Design review of a minibinder against a bacterial GFA family protein

Target, a bacterial GFA family protein: MPTMRDSTLESKSASGHCLCGKVEFRVNFPTRWCAHCHCSMCQIAHGAAFVTWVGVPKDKFELISGEKRLSWYASSEQASRGYCNRCGTTLFFRSSRWGDEIHVTLANFAHPIDRSPSAHVFFDSHVEWVKLGDDLVRYAEVP

Starting binder: KKFTKDEIGDILLYLYYIGDKEGAAIAFHAVMAEEVSPEINAKIEALDKKYQAFVAKGGDPLKNQ

Folding the sequences together gives this model.
Amino acid sequence: MPTMRDSTLESKSASGHCLCGKVEFRVNFPTRWCAHCHCSMCQIAHGAAFVTWVGVPKDKFELISGEKRLSWYASSEQASRGYCNRCGTTLFFRSSRWGDEIHVTLANFAHPIDRSPSAHVFFDSHVEWVKLGDDLVRYAEVP
Amino acid sequence: KKFTKDEIGDILLYLYYIGDKEGAAIAFHAVMAEEVSPEINAKIEALDKKYQAFVAKGGDPLKNQ
Repeated sequence: MPTMRDSTLESKSASGHCLCGKVEFRVNFPTRWCAHCHCSMCQIAHGAAFVTWVGVPKDKFELISGEKRLSWYASSEQASRGYCNRCGTTLFFRSSRWGDEIHVTLANFAHPIDRSPSAHVFFDSHVEWVKLGDDLVRYAEVP
Repeated sequence: KKFTKDEIGDILLYLYYIGDKEGAAIAFHAVMAEEVSPEINAKIEALDKKYQAFVAKGGDPLKNQ
């Protein structure tokens, strides 16, 4: 028991960072949701077939370090994408549609979080060169 | 009852934990939607009853086993 990691403390939060480590964040649990986004902006912004996002209430998110390394690109009138301006890692998304949330890339967490992906969103933009192996619900856009 | 998004998020975690994919799809719809219809809210209420029974028996989908 004492030699194991304190599972109560680990079950309360998880941290993560960009590729170069200069932008570091912490998220307190519970998170709100997790989903795979197939929209074309996520594909282009991340160079990926899709991006797995975690929905986090803003009051459970903390930027630990790297405020000057974190830049925001206004990707639409209602949304912006947070990235490390040193290494280029795209980390965050925020939108007035989800005004009380910040969205964080699952892959940039350094430790397991409190949930797994529940759905695919914006699946109408799904790329044909990736075959999915799960049976999660697939929304054409969002609910 | 009207559920907060945090309450729905907890229900969603439970449903995924027990493998209830249909229930998880309903809860995910509700957590992402701007408005939750009365029909969806009634389904969430039924799923919440299952979740509360799980908790009453000491279940916790947030704990690693």

All structures and changes in binding described here come from computation, and none has been measured.

1. With the binder edits p.Leu13Glu and p.Met32Asp, the design ranks far lower than the reference, meaning the best design so far, here the starting binder. In the reference, Leu13 in helix 1 rests against target Arg115, and Met32 in helix 2 against target Trp33, Trp98 and Pro143. The variant has no reliable pose. A carboxylate probably suits that nonpolar patch poorly, but either edit could be responsible.

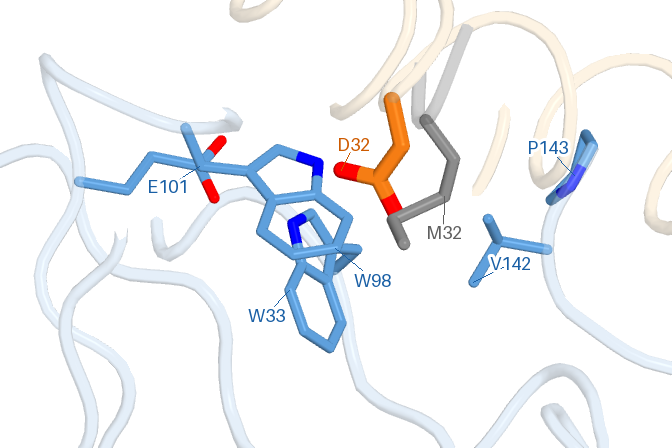
The p.Met32Asp edit is overlaid on the reference pose near target Trp33, Trp98 and Pro143, with the old side chain gray, the new one orange and target residues blue. Each close-up shows one of several predicted models, with close polar atoms joined by dashes; the description keeps to bonds found in a majority of the models.

2. The pair p.Leu13Lys and p.Met32Ile also ranks far lower, and the binder cannot be placed with confidence. Lysine would bring a positive charge next to target Arg115. Isoleucine stays hydrophobic but branches near the backbone, so it may fit between the target's tryptophans less well than flexible methionine. The two effects cannot be separated.

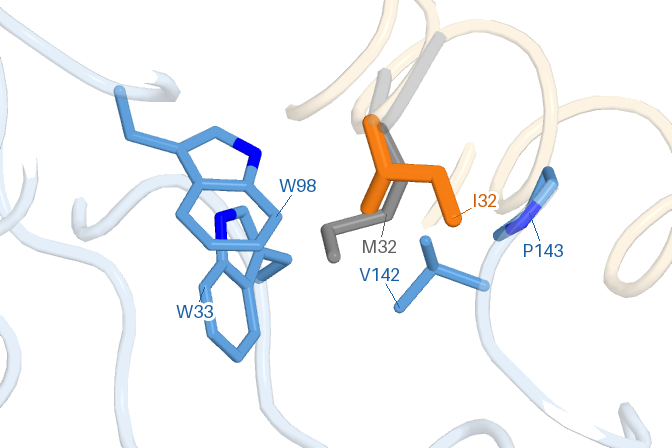
The p.Met32Ile edit is overlaid on the reference pose beside target Trp33, Trp98, Val142 and Pro143.

3. On its own, p.Pro61Ile ranks lower. Pro61 sits in a loop near the binder's C-terminus and has no lasting contact with the target, yet the variant's pose is uncertain. The contacts do not explain the drop.

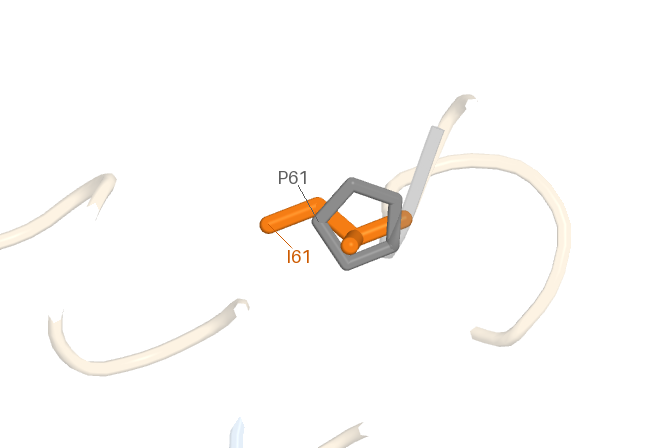
The p.Pro61Ile edit is overlaid on the reference pose, with no target residue near enough to be drawn.

4. The design with p.Lys21Arg ranks about level with the reference. Lys21 in helix 2 forms a salt bridge with target Asp135, and arginine forms it too, so either cation appears to serve. The starting binder remains the reference.

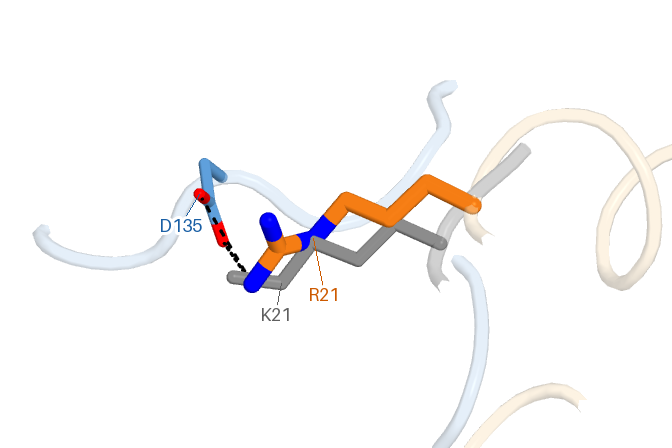
The p.Lys21Arg edit is shown with target Asp135.

5. Combining p.Asp6Trp with p.Val31Tyr gives a design that ranks lower. In the reference, Asp6 in helix 1 pairs with the charge of target Arg32, while Val31 in helix 2 lies against target Arg32 and Trp33. No dependable pose emerges for the variant. Tryptophan cannot make the salt bridge, and two large rings may crowd one site, though neither edit is tested alone.

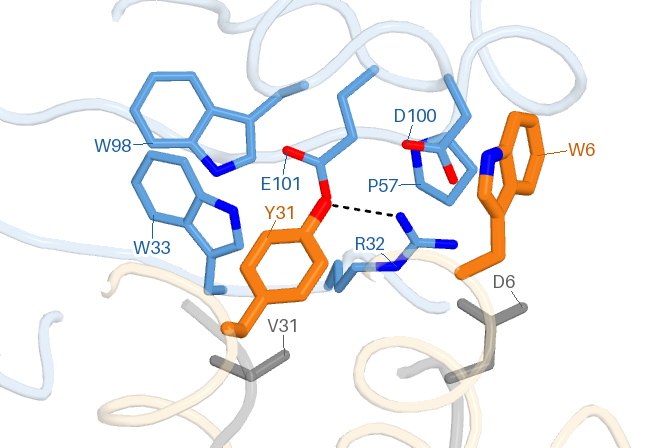
The p.Val31Tyr and p.Asp6Trp edits are shown with target residues including Arg32, Trp33, Pro57 and Trp98.

6. The edits p.Asp10Ser and p.Ala25Val together rank far lower. Asp10 in helix 1 only grazes target Pro30, whereas Ala25 in helix 2 sits against target Val137 and hydrogen-bonds through its backbone to target Tyr139. The variant's placement is unresolved. Valine may be too bulky for so close an approach, but the loss of the aspartate could also matter.

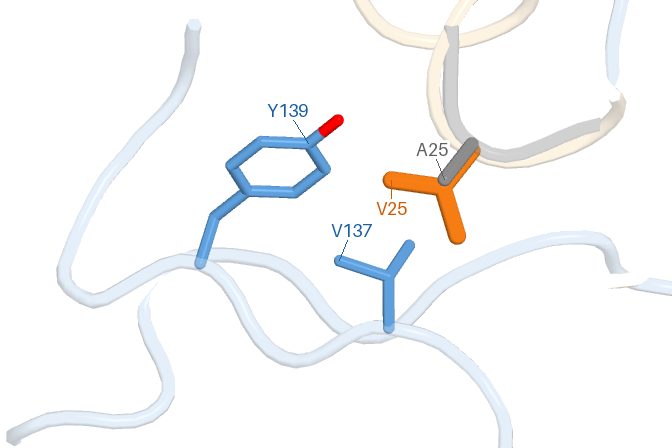
The p.Ala25Val edit is overlaid on the reference pose beside target Val137 and Tyr139.

7. A single edit, p.Met32Tyr, sends the design far lower in rank and leaves it without a convincing pose. This isolates binder position 32 as a sensitive one. The space among target Trp33, Trp98 and Pro143 seems to accept a slender, flexible chain more readily than a rigid ring with a hydroxyl.

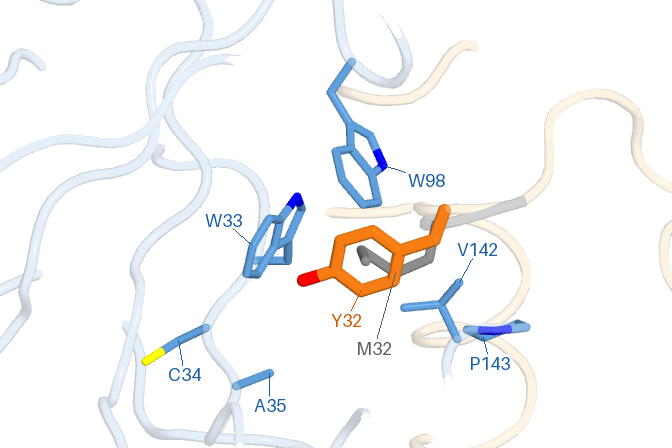
The p.Met32Tyr edit is overlaid on the reference pose among target residues including Trp33, Trp98 and Pro143.

8. With p.Tyr17Arg and p.Lys21Arg, the design ranks higher. Tyr17 in helix 1 has no steady partner, but arginine there hydrogen-bonds to the backbone of target Asp114. Arg21 keeps the salt bridge with target Asp135. Elsewhere, binder Leu62 gains contact with target Pro30, and binder Phe28 loses contact with target Pro143. Since p.Lys21Arg alone is neutral in design 4, the likelier source of the gain is Arg17, whose long side chain can donate to a backbone carbonyl. Both edits pass into the new reference.

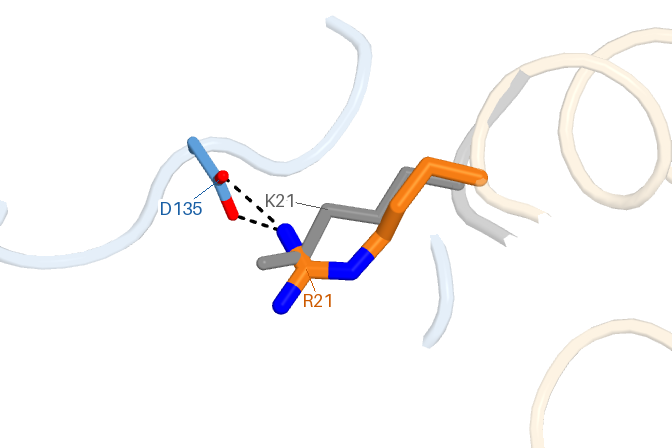
The p.Lys21Arg edit is shown in this design next to target Asp135.

9. Applied to this reference, p.Pro61Ile ranks higher and is kept. Neither proline nor isoleucine holds a contact with the target, so the contacts offer no explanation. The same edit ranks lower in design 3, which suggests that its effect depends on the rest of the binder.

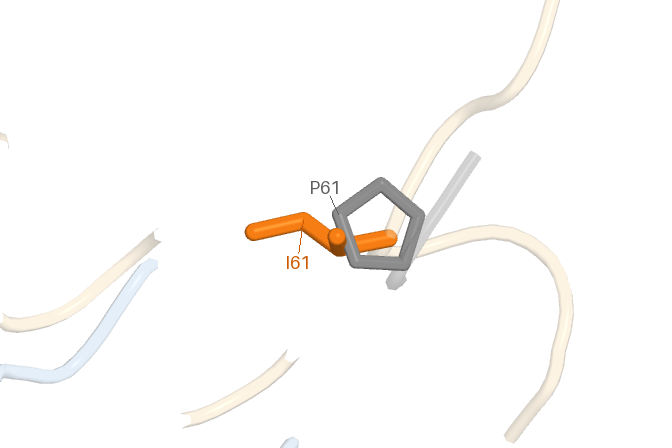
The p.Pro61Ile edit is shown with no target residue within drawing distance.

10. The design carrying p.Met32Leu ranks far lower. In the reference, Met32 nestles against target Trp33, Trp98 and Pro143, and its backbone hydrogen-bonds to that Trp98. With leucine, no trustworthy pose is found. Leucine is hydrophobic and similar in size, so the site probably depends on methionine's unbranched shape, and perhaps on its sulfur lying near aromatic rings.

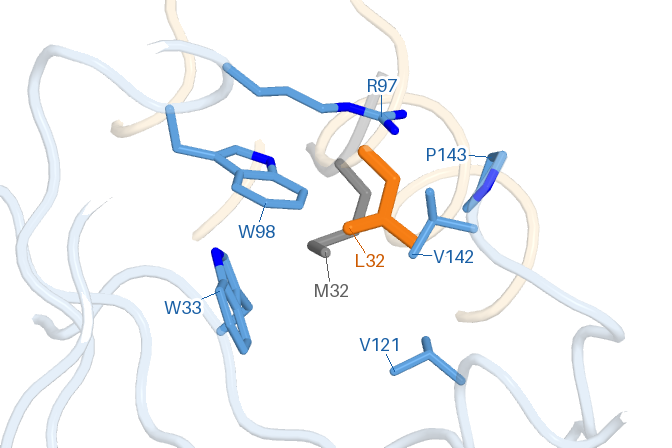
The p.Met32Leu edit is overlaid on the reference pose near target residues including Trp33, Arg97, Trp98 and Pro143.

11. Introducing p.Tyr16Glu makes the design rank far higher. Tyr16 in helix 1 leans on target Ser118 and Leu136. Glutamate gives up the leucine contact but stays against the serine and adds a hydrogen bond to it. Binder Phe28 now also reaches target Ser118, and the backbone of binder Met32 bonds to target Arg97. A smaller side chain that accepts hydrogen bonds plausibly suits this polar loop and lets helix 2 settle differently. This design becomes the reference.

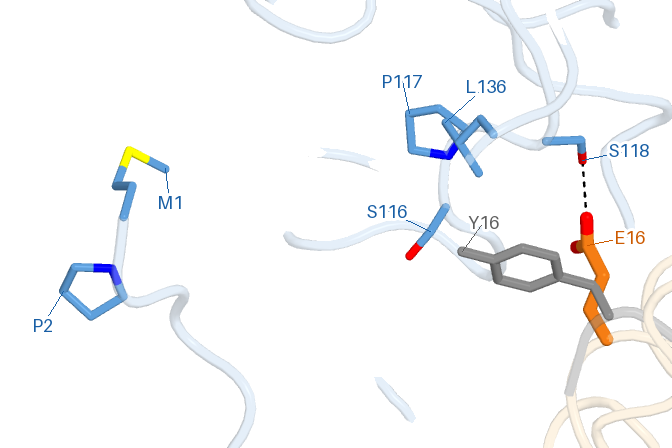
The p.Tyr16Glu edit is shown with target residues including Ser116, Pro117, Ser118 and Leu136.

12. Together, p.Leu12Lys and p.Phe28Leu rank far lower. Leu12 in helix 1 only brushes target Arg32, Arg115 and Ser118, while Phe28 in helix 2 spreads across target Ala35, Ser118, Ala119, Val121, Tyr139 and Pro143. The variant has no well-defined pose. Leucine may underfill the ring's site, and lysine may be repelled by the target's arginines, but their shares are unknown.

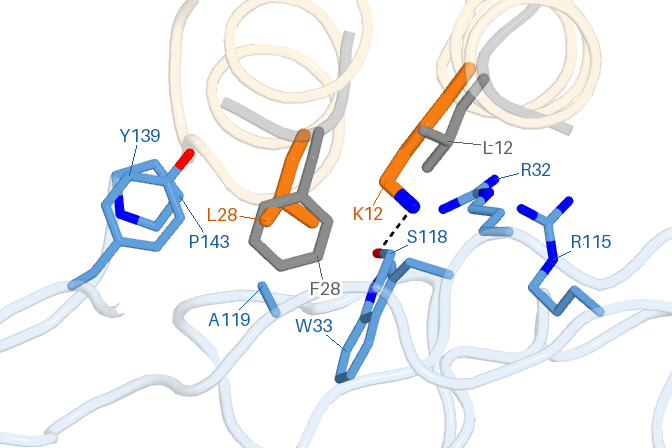
The p.Phe28Leu and p.Leu12Lys edits are shown with target residues including Arg32, Arg115, Ala119, Tyr139 and Pro143.

13. After p.Glu16Ser, the design ranks lower. Serine makes only glancing contact with target Ser118 and loses glutamate's hydrogen bond to it. The backbone bond from binder Met32 to target Arg97 disappears as well. Being small and polar is apparently not enough here, and serine is probably too short to bridge the gap.

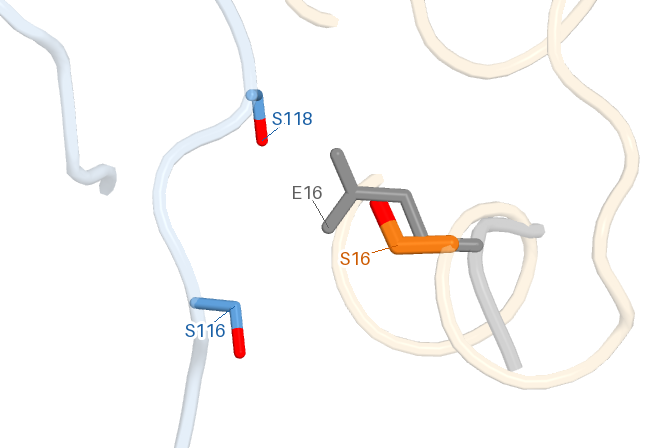
The p.Glu16Ser edit is shown beside target Ser116 and Ser118.

14. Pairing p.Gly9Pro with p.Ala33Ser ranks far lower, with no credible pose. Gly9 in helix 1 hydrogen-bonds through its backbone to target Arg115, while Ala33, in the loop after helix 2, scarcely meets target Arg97 and Pro143. Proline disrupts helices and adds bulk where the backbone approaches the target, making it the likelier cause, though it is not tested alone.

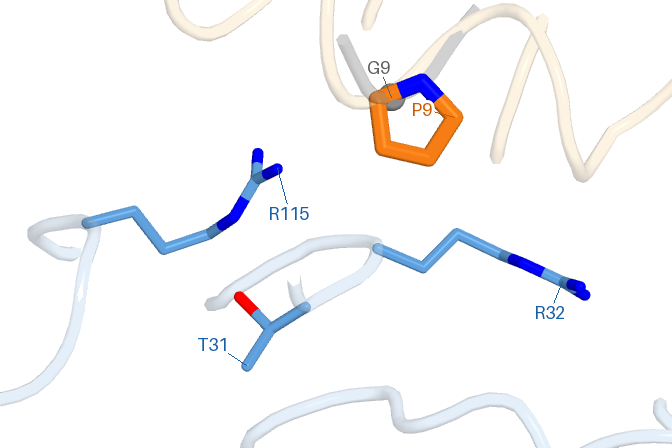
The p.Gly9Pro edit is overlaid on the reference pose near target Thr31, Arg32 and Arg115.

15. The edit p.Leu62Val ranks lower. From the binder's C-terminal loop, Leu62 reaches target Phe29, Pro30 and Asp114, whereas valine keeps no stable contact. Both are hydrophobic, so the extra length of leucine is probably what holds this loop against the target.

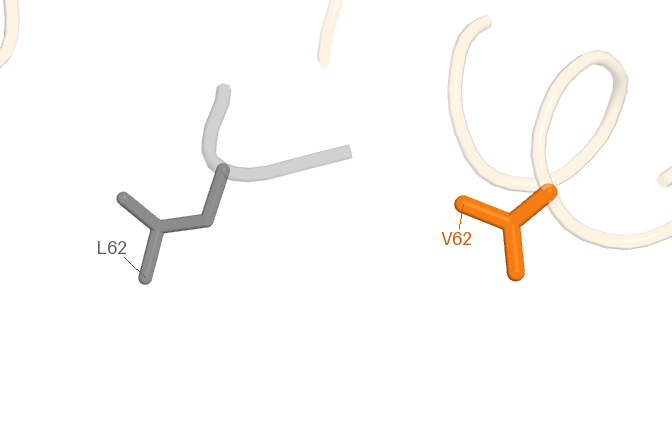
The p.Leu62Val edit is shown with the old binder overlaid on the new pose and no target residue close enough to be drawn.

16. A design with p.Glu16Gln and p.Ala33Met ranks lower. Glutamine still lies against target Ser118, but its hydrogen bonds go instead to target Ser116 and the backbone of target Ser116 and Pro117. Binder Met33 only skims target Pro143. Binder Phe28 gains contact with target Trp33, while binder Met32 again loses its bond to target Arg97. As in design 13, glutamate's particular bond to target Ser118 may be what matters, although p.Ala33Met could contribute.

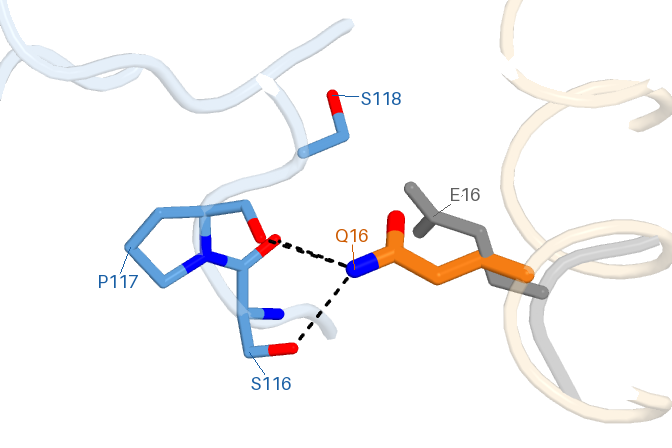
The p.Glu16Gln edit is shown with target Ser116, Pro117 and Ser118.

17. With p.Lys5Glu and p.Gln65Glu, the design ranks far lower. Binder position 5 in helix 1 lies against target Arg32 both before and after, and position 65 at the C-terminus stays clear of the target. The contacts do not account for the fall. Both edits make the binder more negative, but whether that is the cause is unknown.

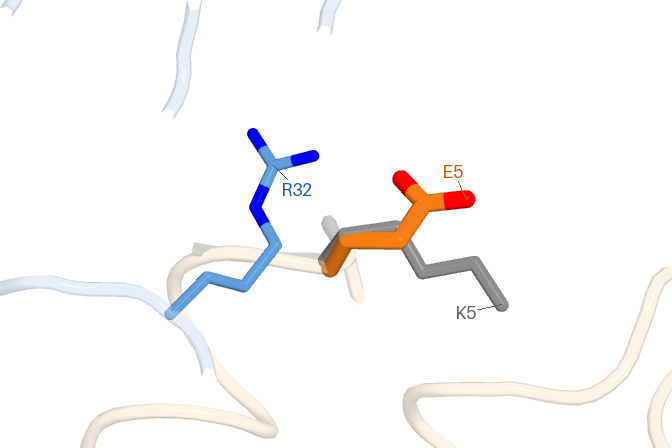
The p.Lys5Glu edit is shown next to target Arg32.

18. The combination of p.Asp10Asn and p.Arg21Tyr ranks far lower. Asparagine keeps aspartate's faint contact with target Pro30. Arg21, which in this reference hydrogen-bonds to the backbone of target Asp135, gives way to a tyrosine with no steady partner. Binder Arg17 also loses its bond to target Asp114, and binder Met32 its contacts with target Arg97 and Pro143. Removing the cation may loosen the wider interface, though p.Asp10Asn cannot be ruled out.

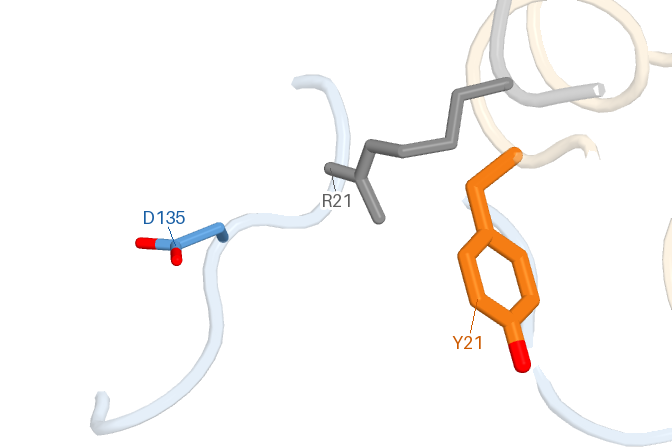
The p.Arg21Tyr edit is shown with target Asp135.

The best overall is design 11, which carries p.Tyr16Glu, p.Tyr17Arg, p.Lys21Arg and p.Pro61Ile. It ranks far higher than the starting binder, and its interface is predicted with confidence.

Final binder: KKFTKDEIGDILLYLERIGDREGAAIAFHAVMAEEVSPEINAKIEALDKKYQAFVAKGGDILKNQ

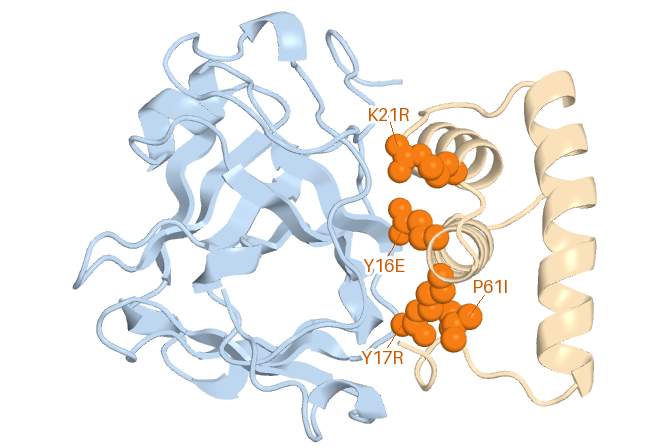
The whole final complex is shown with the target pale blue, the binder pale orange and the side chains that differ from the start as orange spheres.

For this target, the predictions favor a hydrophobic center on binder helix 2. Methionine at position 32 fits against target Trp33, Trp98 and Pro143, and neither leucine nor tyrosine substitutes for it. Beside it, Phe28 covers the surface around target Ala35, Ala119, Val121 and Tyr139, and Val31 meets target Arg32 and Trp33, though both are edited only alongside other residues.

Around that center, the predictions favor long polar side chains on the binder: glutamate at 16 for target Ser118, arginine at 17 for the backbone of target Asp114, and arginine or lysine at 21 for target Asp135. Binder Lys5 and Asp6 stay against target Arg32, and Gly9 and Leu13 against target Arg115. Position 62 prefers leucine to valine for reaching target Phe29 and Pro30, while the benefit of isoleucine at 61 depends on context.

The clearest changes to avoid are replacing binder Met32 and shortening Glu16 or Leu62. On the weaker evidence of paired edits, the predictions also disfavor proline at 9, charges at 12 or 13, large rings at 6, 21 or 31, extra bulk at 25, a smaller side chain at 28, and glutamates at 5 and 65.